Fitting a helical minibinder to an Elstera toxin

This site on a toxin from Elstera asks a binder to cover exposed hydrophobic side chains while accommodating the arginines, lysine and carboxylates around them. The surface spans helices and a neighbouring strand, and the starting binder is a 71-residue helical miniprotein. All structures and binding outcomes here are computed, and none has experimental support.

Target sequence: MARVIVSPEARNTLKNIEYYSTQNWGEARAIAYLRQMFHAFDLLAENPELGRYRADLPPPYLAYSVGSHLIVYRYDQPSDQVQLLSLLHPAMDIATQVRDLLTRRLAQKRTP

Starting binder: QSALSQFFDLFLEISDIDPELTTKVFRLFLKASKKGSSDEDDFLYYAKEAAKTTGSAEEILKLIEERKKKQ

Here is the predicted structure of the unmutated complex.
């Protein structure tokens, strides 16, 4: 069973989802929605290939749909880790969102 | 501050301290939420009880206790 690694961007997105779900739907429905997301994390930990490659995602990233969000992740087989990149809202251009996110991660690892 | 918000604060802190505990922490959340907790104190109670059954209980309980003192 793989370990789930939550990137800094994915943590920020989870925090925003919690906040806006509570504001928009109230706490009870927000809890139910986040349970659905955490259950999806557990499913991916048990079977990392449940997601799909997409034309708008660069390899090796996979996507798995949950509720109104798309879990974007990669499976690192040597470490047996499901590495969550972000949770994206499909109302926006996925390719642009992923490109911007990956560009920021590379910038954080390099001296500007 | 709601029980859900407190859980996410703890989740973020635990994930920063020890990323290998991330899987265990969200499984504890799933277990606690199955009980239908709707009260902040009930949610924290179930999270503490679930944490006591794991090998990481001391670290998680310490974080929970420190958060209660700040409130």
């Amino acid at each position: 069973m793989a370990r789930v690694i939550v990137s800094p961007e994915a943590r920020n997105t989870l925090k925003n989802i919690e906040y806006y779900s509570t504001q928009n739907w109230g706490e009870a429905r927000a809890i139910a929605y986040l349970r659905q997301m955490f259950h999806a994390f557990d499913l991916l930990a048990e079977n990392p290939e449940l997601g799909r490659y997409r034309a708008d995602l660069p390899p090796p990233y996979l996507a798995y749909s949950v509720g109104s969000h798309l879990i974007v992740y990669r499976y690192d087989q040597p470490s047996d880790q499901v590495q969550l990149l972000s949770l994206l809202h499909p109302a926006m251009d996925i390719a642009t969102q992923v490109r911007d996110l990956l560009t920021r991660r590379l910038a954080q690892k390099r001296t500007p | 501050q709601s029980a859900l918000s407190q859980f996410f604060d703890l989740f973020l802190e635990i994930s920063d301290i020890d990323p290998e505990l991330t899987t265990k922490v969200f499984r504890l959340f799933l277990k606690a939420s199955k009980k239908g907790s709707s009260d902040e104190d009930d949610f924290l109670y179930y999270a503490k009880e679930a944490a006591k059954t794991t090998g990481s209980a001391e670290e998680i309980l310490k974080l929970i206790e420190e958060r209660k003192k700040k409130q």

At the outset, the binder's first helix lays L4, F8 and L12 across the target's helices, and its second helix gathers F26, F29 and L30 around target F38. Binder D16, E20 and R27 form salt bridges with target R11, R3 and D42, respectively. Each round mutates the current lead, the best design so far, and is compared with it.

Round 1 combines F11R, E20A and F29H, which probably impair binding, going by the prediction. In the current lead, binder F11 grazes target V6 and L14, E20 pairs with target R3, and F29 lies against target R35 and F38. The variant has no reliable pose. Making aromatic positions more polar and removing a salt bridge could both hurt, and the starting design stays.

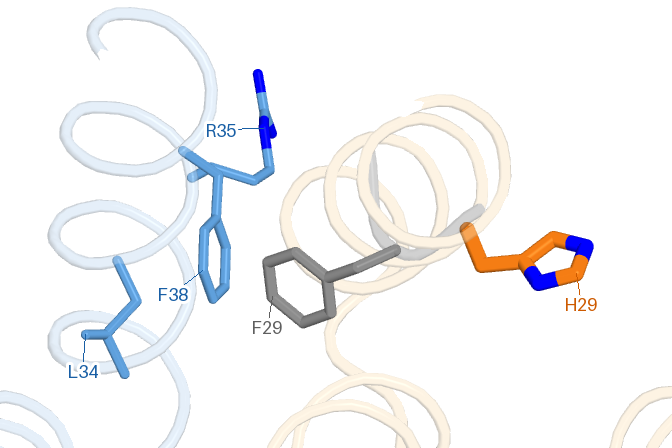
F29H, overlaid on the earlier pose near target L34, R35 and F38, with the old side chain gray, the new one orange and target residues blue. Throughout, dashed lines are the polar contacts of just the one model drawn; the text follows the consensus of the predictions, so the two can differ.

Round 2 tries S33T in the second helix, and predicted binding to the target is higher. Serine rests against target R35, whereas threonine also hydrogen bonds to it and reaches target I31, plausibly through its extra methyl group. Binder D9 gains a salt bridge to target K15, and binder L30 trades contact with target H39 for a backbone hydrogen bond to R35. S33T is carried forward.

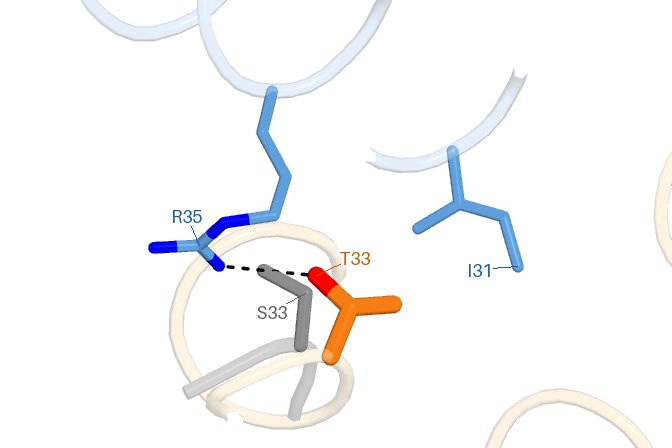
S33T beside target I31 and R35.

Round 3 brings Q1R, L4I and L30A, with weakened binding as the predicted consequence. Binder Q1 only brushes the target, but L4 sits among target E18, E27, I31 and L34, and L30 covers target R35 and F38. The variant cannot be placed with confidence and is dropped. Reshaping one leucine or shortening the other may cost hydrophobic packing.

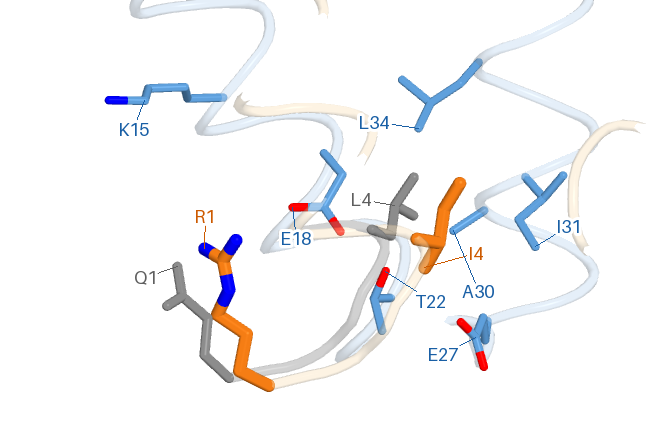
L4I and Q1R with target K15, E18, E27, I31 and L34.

In round 4, F8I in the first helix is predicted to improve binding. Isoleucine keeps the phenylalanine's contacts with target E18, L34 and F38, and exchanges target L14 for K15. Binder L12 now reaches target L14, while binder S15 shifts from target R11 to V6. The smaller, branched side chain may let the helix settle more comfortably. F8I joins the current lead.

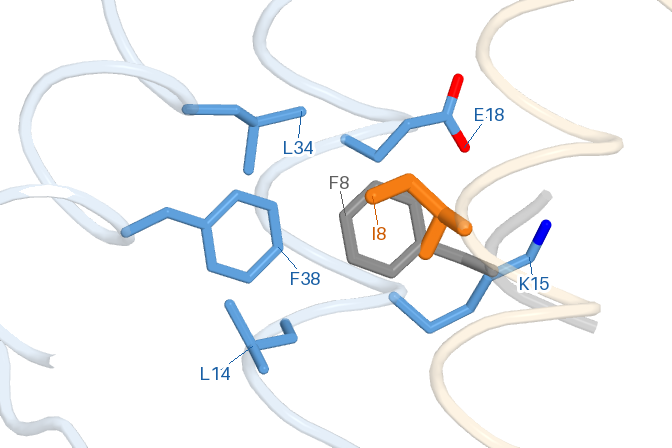
F8I among target L14, K15, E18, L34 and F38.

For I8Y, in round 5, predicted binding is far lower. No dependable pose replaces the isoleucine's fit against target K15, E18, L34 and F38. Since phenylalanine is accommodated here, a ring alone is an unlikely explanation, and the added hydroxyl may be crowded or buried without a partner. Isoleucine stays.

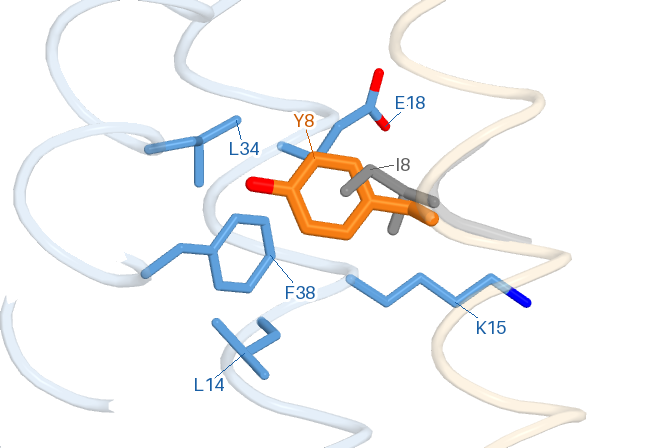
I8Y among target L14, K15, E18, L34 and F38.

Round 6 makes L12D, D16K and E20D, and the expected consequence is greatly weakened binding. In the current lead, binder L12 contacts target R11, L14 and K15, while D16 and E20 pair with target arginines. The variant has no trustworthy pose, but a charge at a hydrophobic contact and a lysine facing target R11 are both plausible liabilities. The set is discarded.

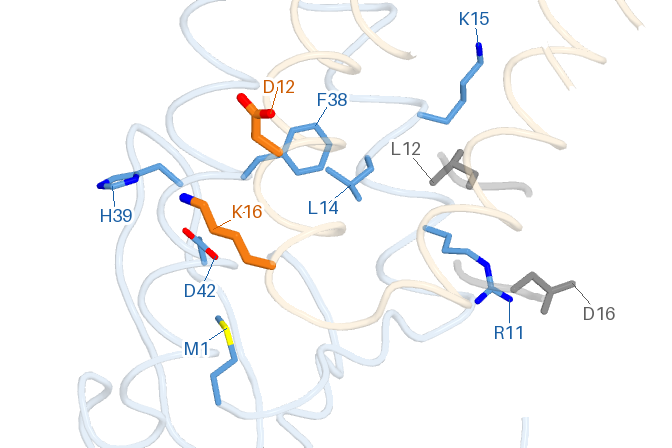
L12D and D16K, overlaid on the earlier pose, with target residues including R11, L14 and K15.

Round 7's I8L probably impairs binding, as modelled. Leucine keeps target K15 and E18 and picks up L14, but lets go of L34 and F38. Binder L12, S15 and P19 also lose contact with target L14, V6 and I5, respectively. The two isomers are similarly hydrophobic, so shape seems to decide, with branching next to the backbone fitting better. Isoleucine is retained.

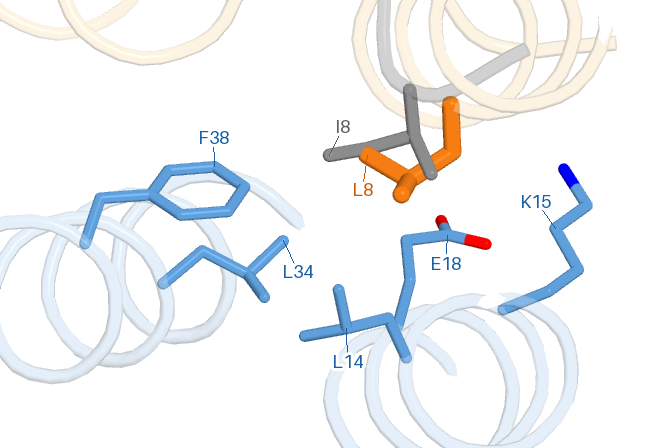
I8L among target L14, K15, E18, L34 and F38.

For S2R, L4F and K34Q, in round 8, computed binding is much lower. Binder loop residues S2 and K34 only skim the target, whereas L4 nestles against target A30, I31 and L34. Phenylalanine may be too bulky there, although the combined mutations and an uncertain pose leave this unproven. None is kept.

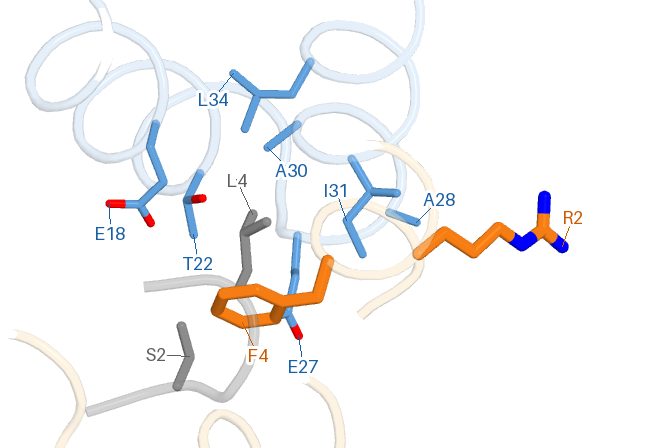
L4F and S2R, overlaid on the earlier pose near target E18, E27, A30, I31 and L34.

Round 9 tests L12D alone, and the predicted consequence is sharply weakened binding. Leucine lies against target L14 and the long side chains of R11 and K15, while the aspartate variant finds no convincing pose. The nearby positive charges apparently cannot make up for the lost nonpolar surface. This mutation could by itself account for round 6, and it is rejected.

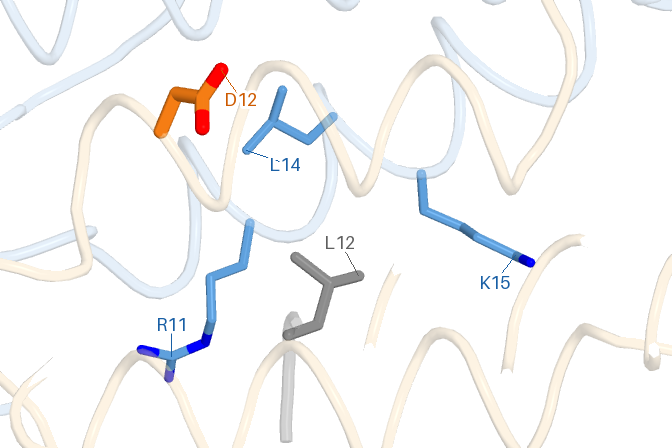
L12D, overlaid on the earlier pose beside target R11, L14 and K15.

In round 10, F29K is expected to impair binding severely. The ring in the current lead covers target I31, L34, R35 and F38, and the lysine variant cannot be reliably positioned. A positive charge on this hydrophobic patch, next to an arginine, is a likely cause. Phenylalanine stays.

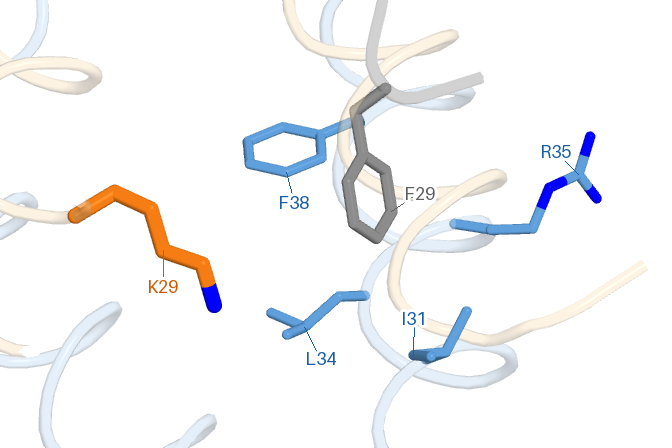
F29K, overlaid on the earlier pose beside target I31, L34, R35 and F38.

For A3Y, D16Y and L30Y, in round 11, modelled binding is far lower. Binder A3 hardly meets the target, but D16 pairs with target R11, and L30 fits against target R35 and F38. With no credible new pose, the loss of a charge pair cannot be separated from crowding by the tyrosines. The current lead is unchanged.

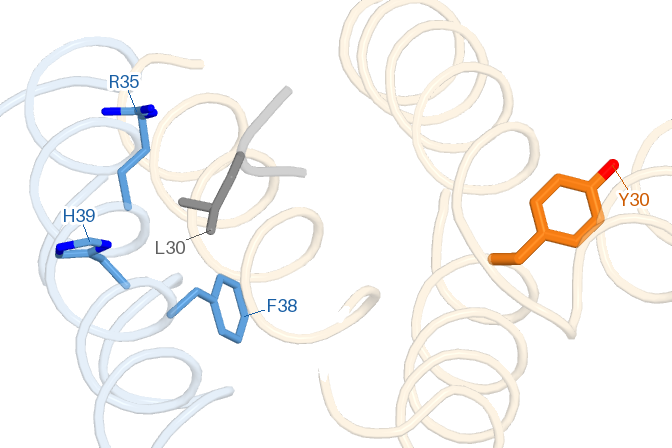
L30Y, overlaid on the earlier pose beside target R35, F38 and H39.

Round 12 tries L12Q, with greatly weakened binding as the computed consequence. The leucine's packing against target R11, L14 and K15 gives way to an uncertain pose. Glutamine is neutral, so the trouble with aspartate probably goes beyond charge, and the position seems to need a hydrophobic side chain. Leucine remains.

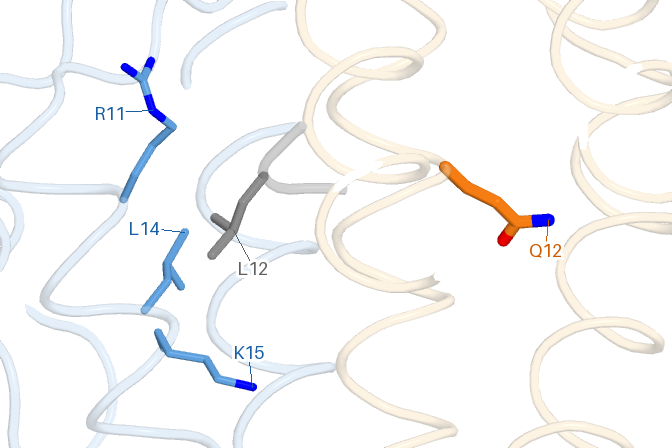
L12Q, overlaid on the earlier pose beside target R11, L14 and K15.

In round 13, D16E, P19L and F26L are predicted to impair binding badly. Beforehand, binder D16 pairs with target R11, P19 touches target I5, and F26 spans target V4, F38, F41 and D42. The variant's placement is unresolved, so the contacts cannot say which mutation is responsible. All are dropped.

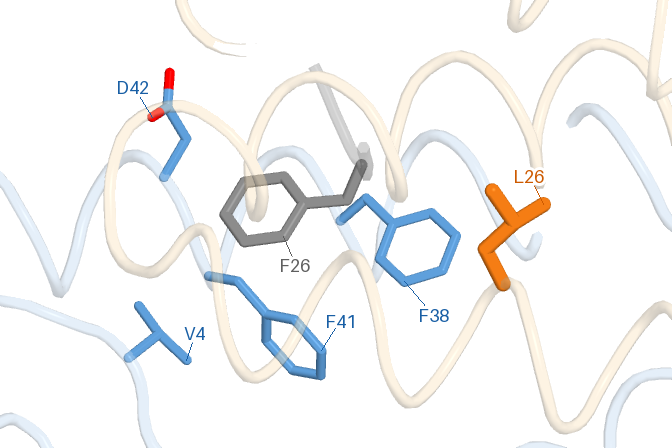
F26L, overlaid on the earlier pose beside target V4, F38, F41 and D42.

For E20D, S38I and L44M, in round 14, predicted binding is higher. The shorter aspartate preserves the salt bridge to target R3. Binder loop position 38, previously without steady contact, now grazes target I31, while position 44 in the third helix stays off the interface. Binder L4 loses its backbone hydrogen bond to target E27 and its contact with A30, and binder S15 leaves target V6. The contacts do not explain the gain, but all three mutations are carried forward.

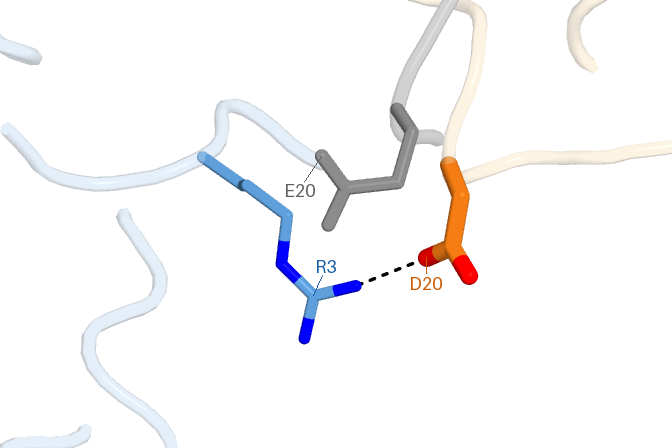
E20D beside target R3.

Round 15 combines S15T, F26T and D41K, and the predicted consequence is strengthened binding. Binder position 15 still only brushes target R11, and position 41 makes no steady contact before or after. At position 26, threonine retains only target F38. Meanwhile, binder F11 settles onto target V6 and F41, and binder T22 hydrogen bonds to the backbone of target V4. Removing the ring may let these neighbours approach, though no mutation is tested alone. The set enters the current lead.

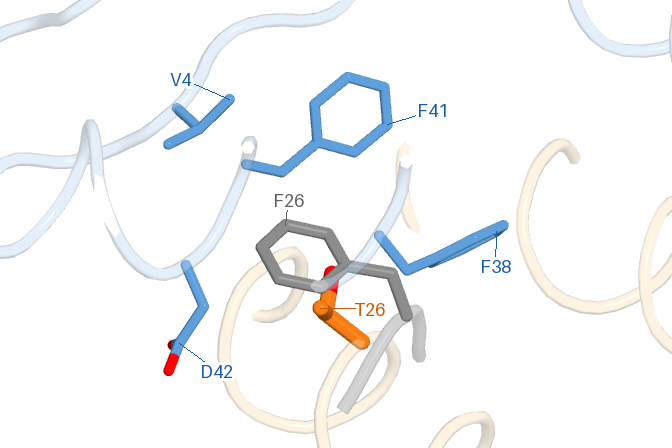
F26T with target V4, F38, F41 and D42.

In round 16, T15S, T26M and I38S probably impair binding greatly, according to the prediction. Methionine reaches beyond target F38 to F41 and D42, binder S15 touches target V6, and position 38 remains marginal. Binder L4 and L12 regain earlier contacts, but F11 loses target L14 and F41, and binder T22 loses its hydrogen bond to the target strand. A longer residue at 26 may displace more valuable interactions, although the two reversions could also contribute. The variant is dropped.

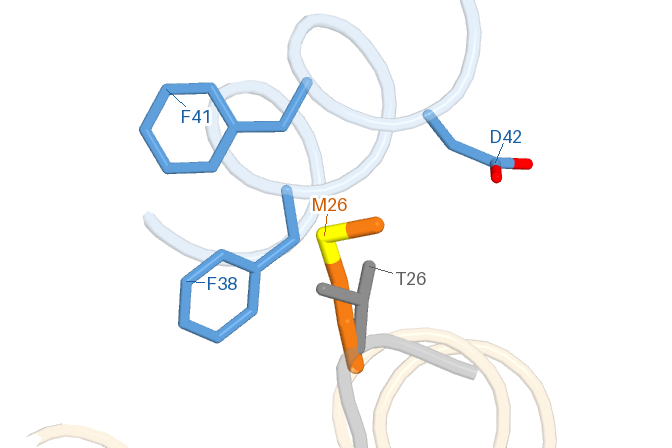
T26M with target F38, F41 and D42.

The best design overall comes from round 15, with far better predicted binding than the start and a confidently modelled interface. It carries F8I, S15T, E20D, F26T, S33T, S38I, D41K and L44M.

Final binder: QSALSQFIDLFLEITDIDPDLTTKVTRLFLKATKKGSIDEKDFMYYAKEAAKTTGSAEEILKLIEERKKKQ

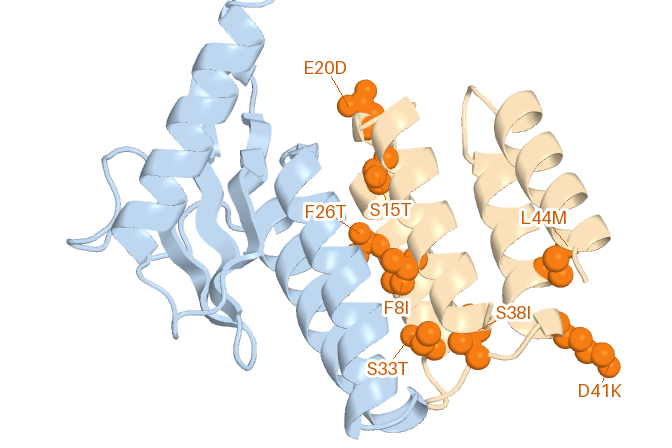
The final complex, with the target pale blue, the binder pale orange and side chains that differ from the start as orange spheres.

Against this target, the predictions favor a hydrophobic face built from binder L4, I8, F11, L12, F29 and L30, laid over the region around target L14, I31, L34 and F38. Single mutations give the firmest guidance: isoleucine over phenylalanine, leucine or tyrosine at 8, leucine over aspartate or glutamine at 12, phenylalanine over lysine at 29, and threonine over serine at 33, where it both packs and hydrogen bonds.

Around that face, the favored design places acidic D16 and D20 by target R11 and R3, basic R27 by target D42 and E46, and its own T22 against the target strand's backbone. A compact threonine at 26 also appears suitable, on the evidence of combined mutations only. Above all, the predictions argue against putting polar or charged groups into the hydrophobic contacts at 12 and 29, and against assuming that a larger side chain will fit better.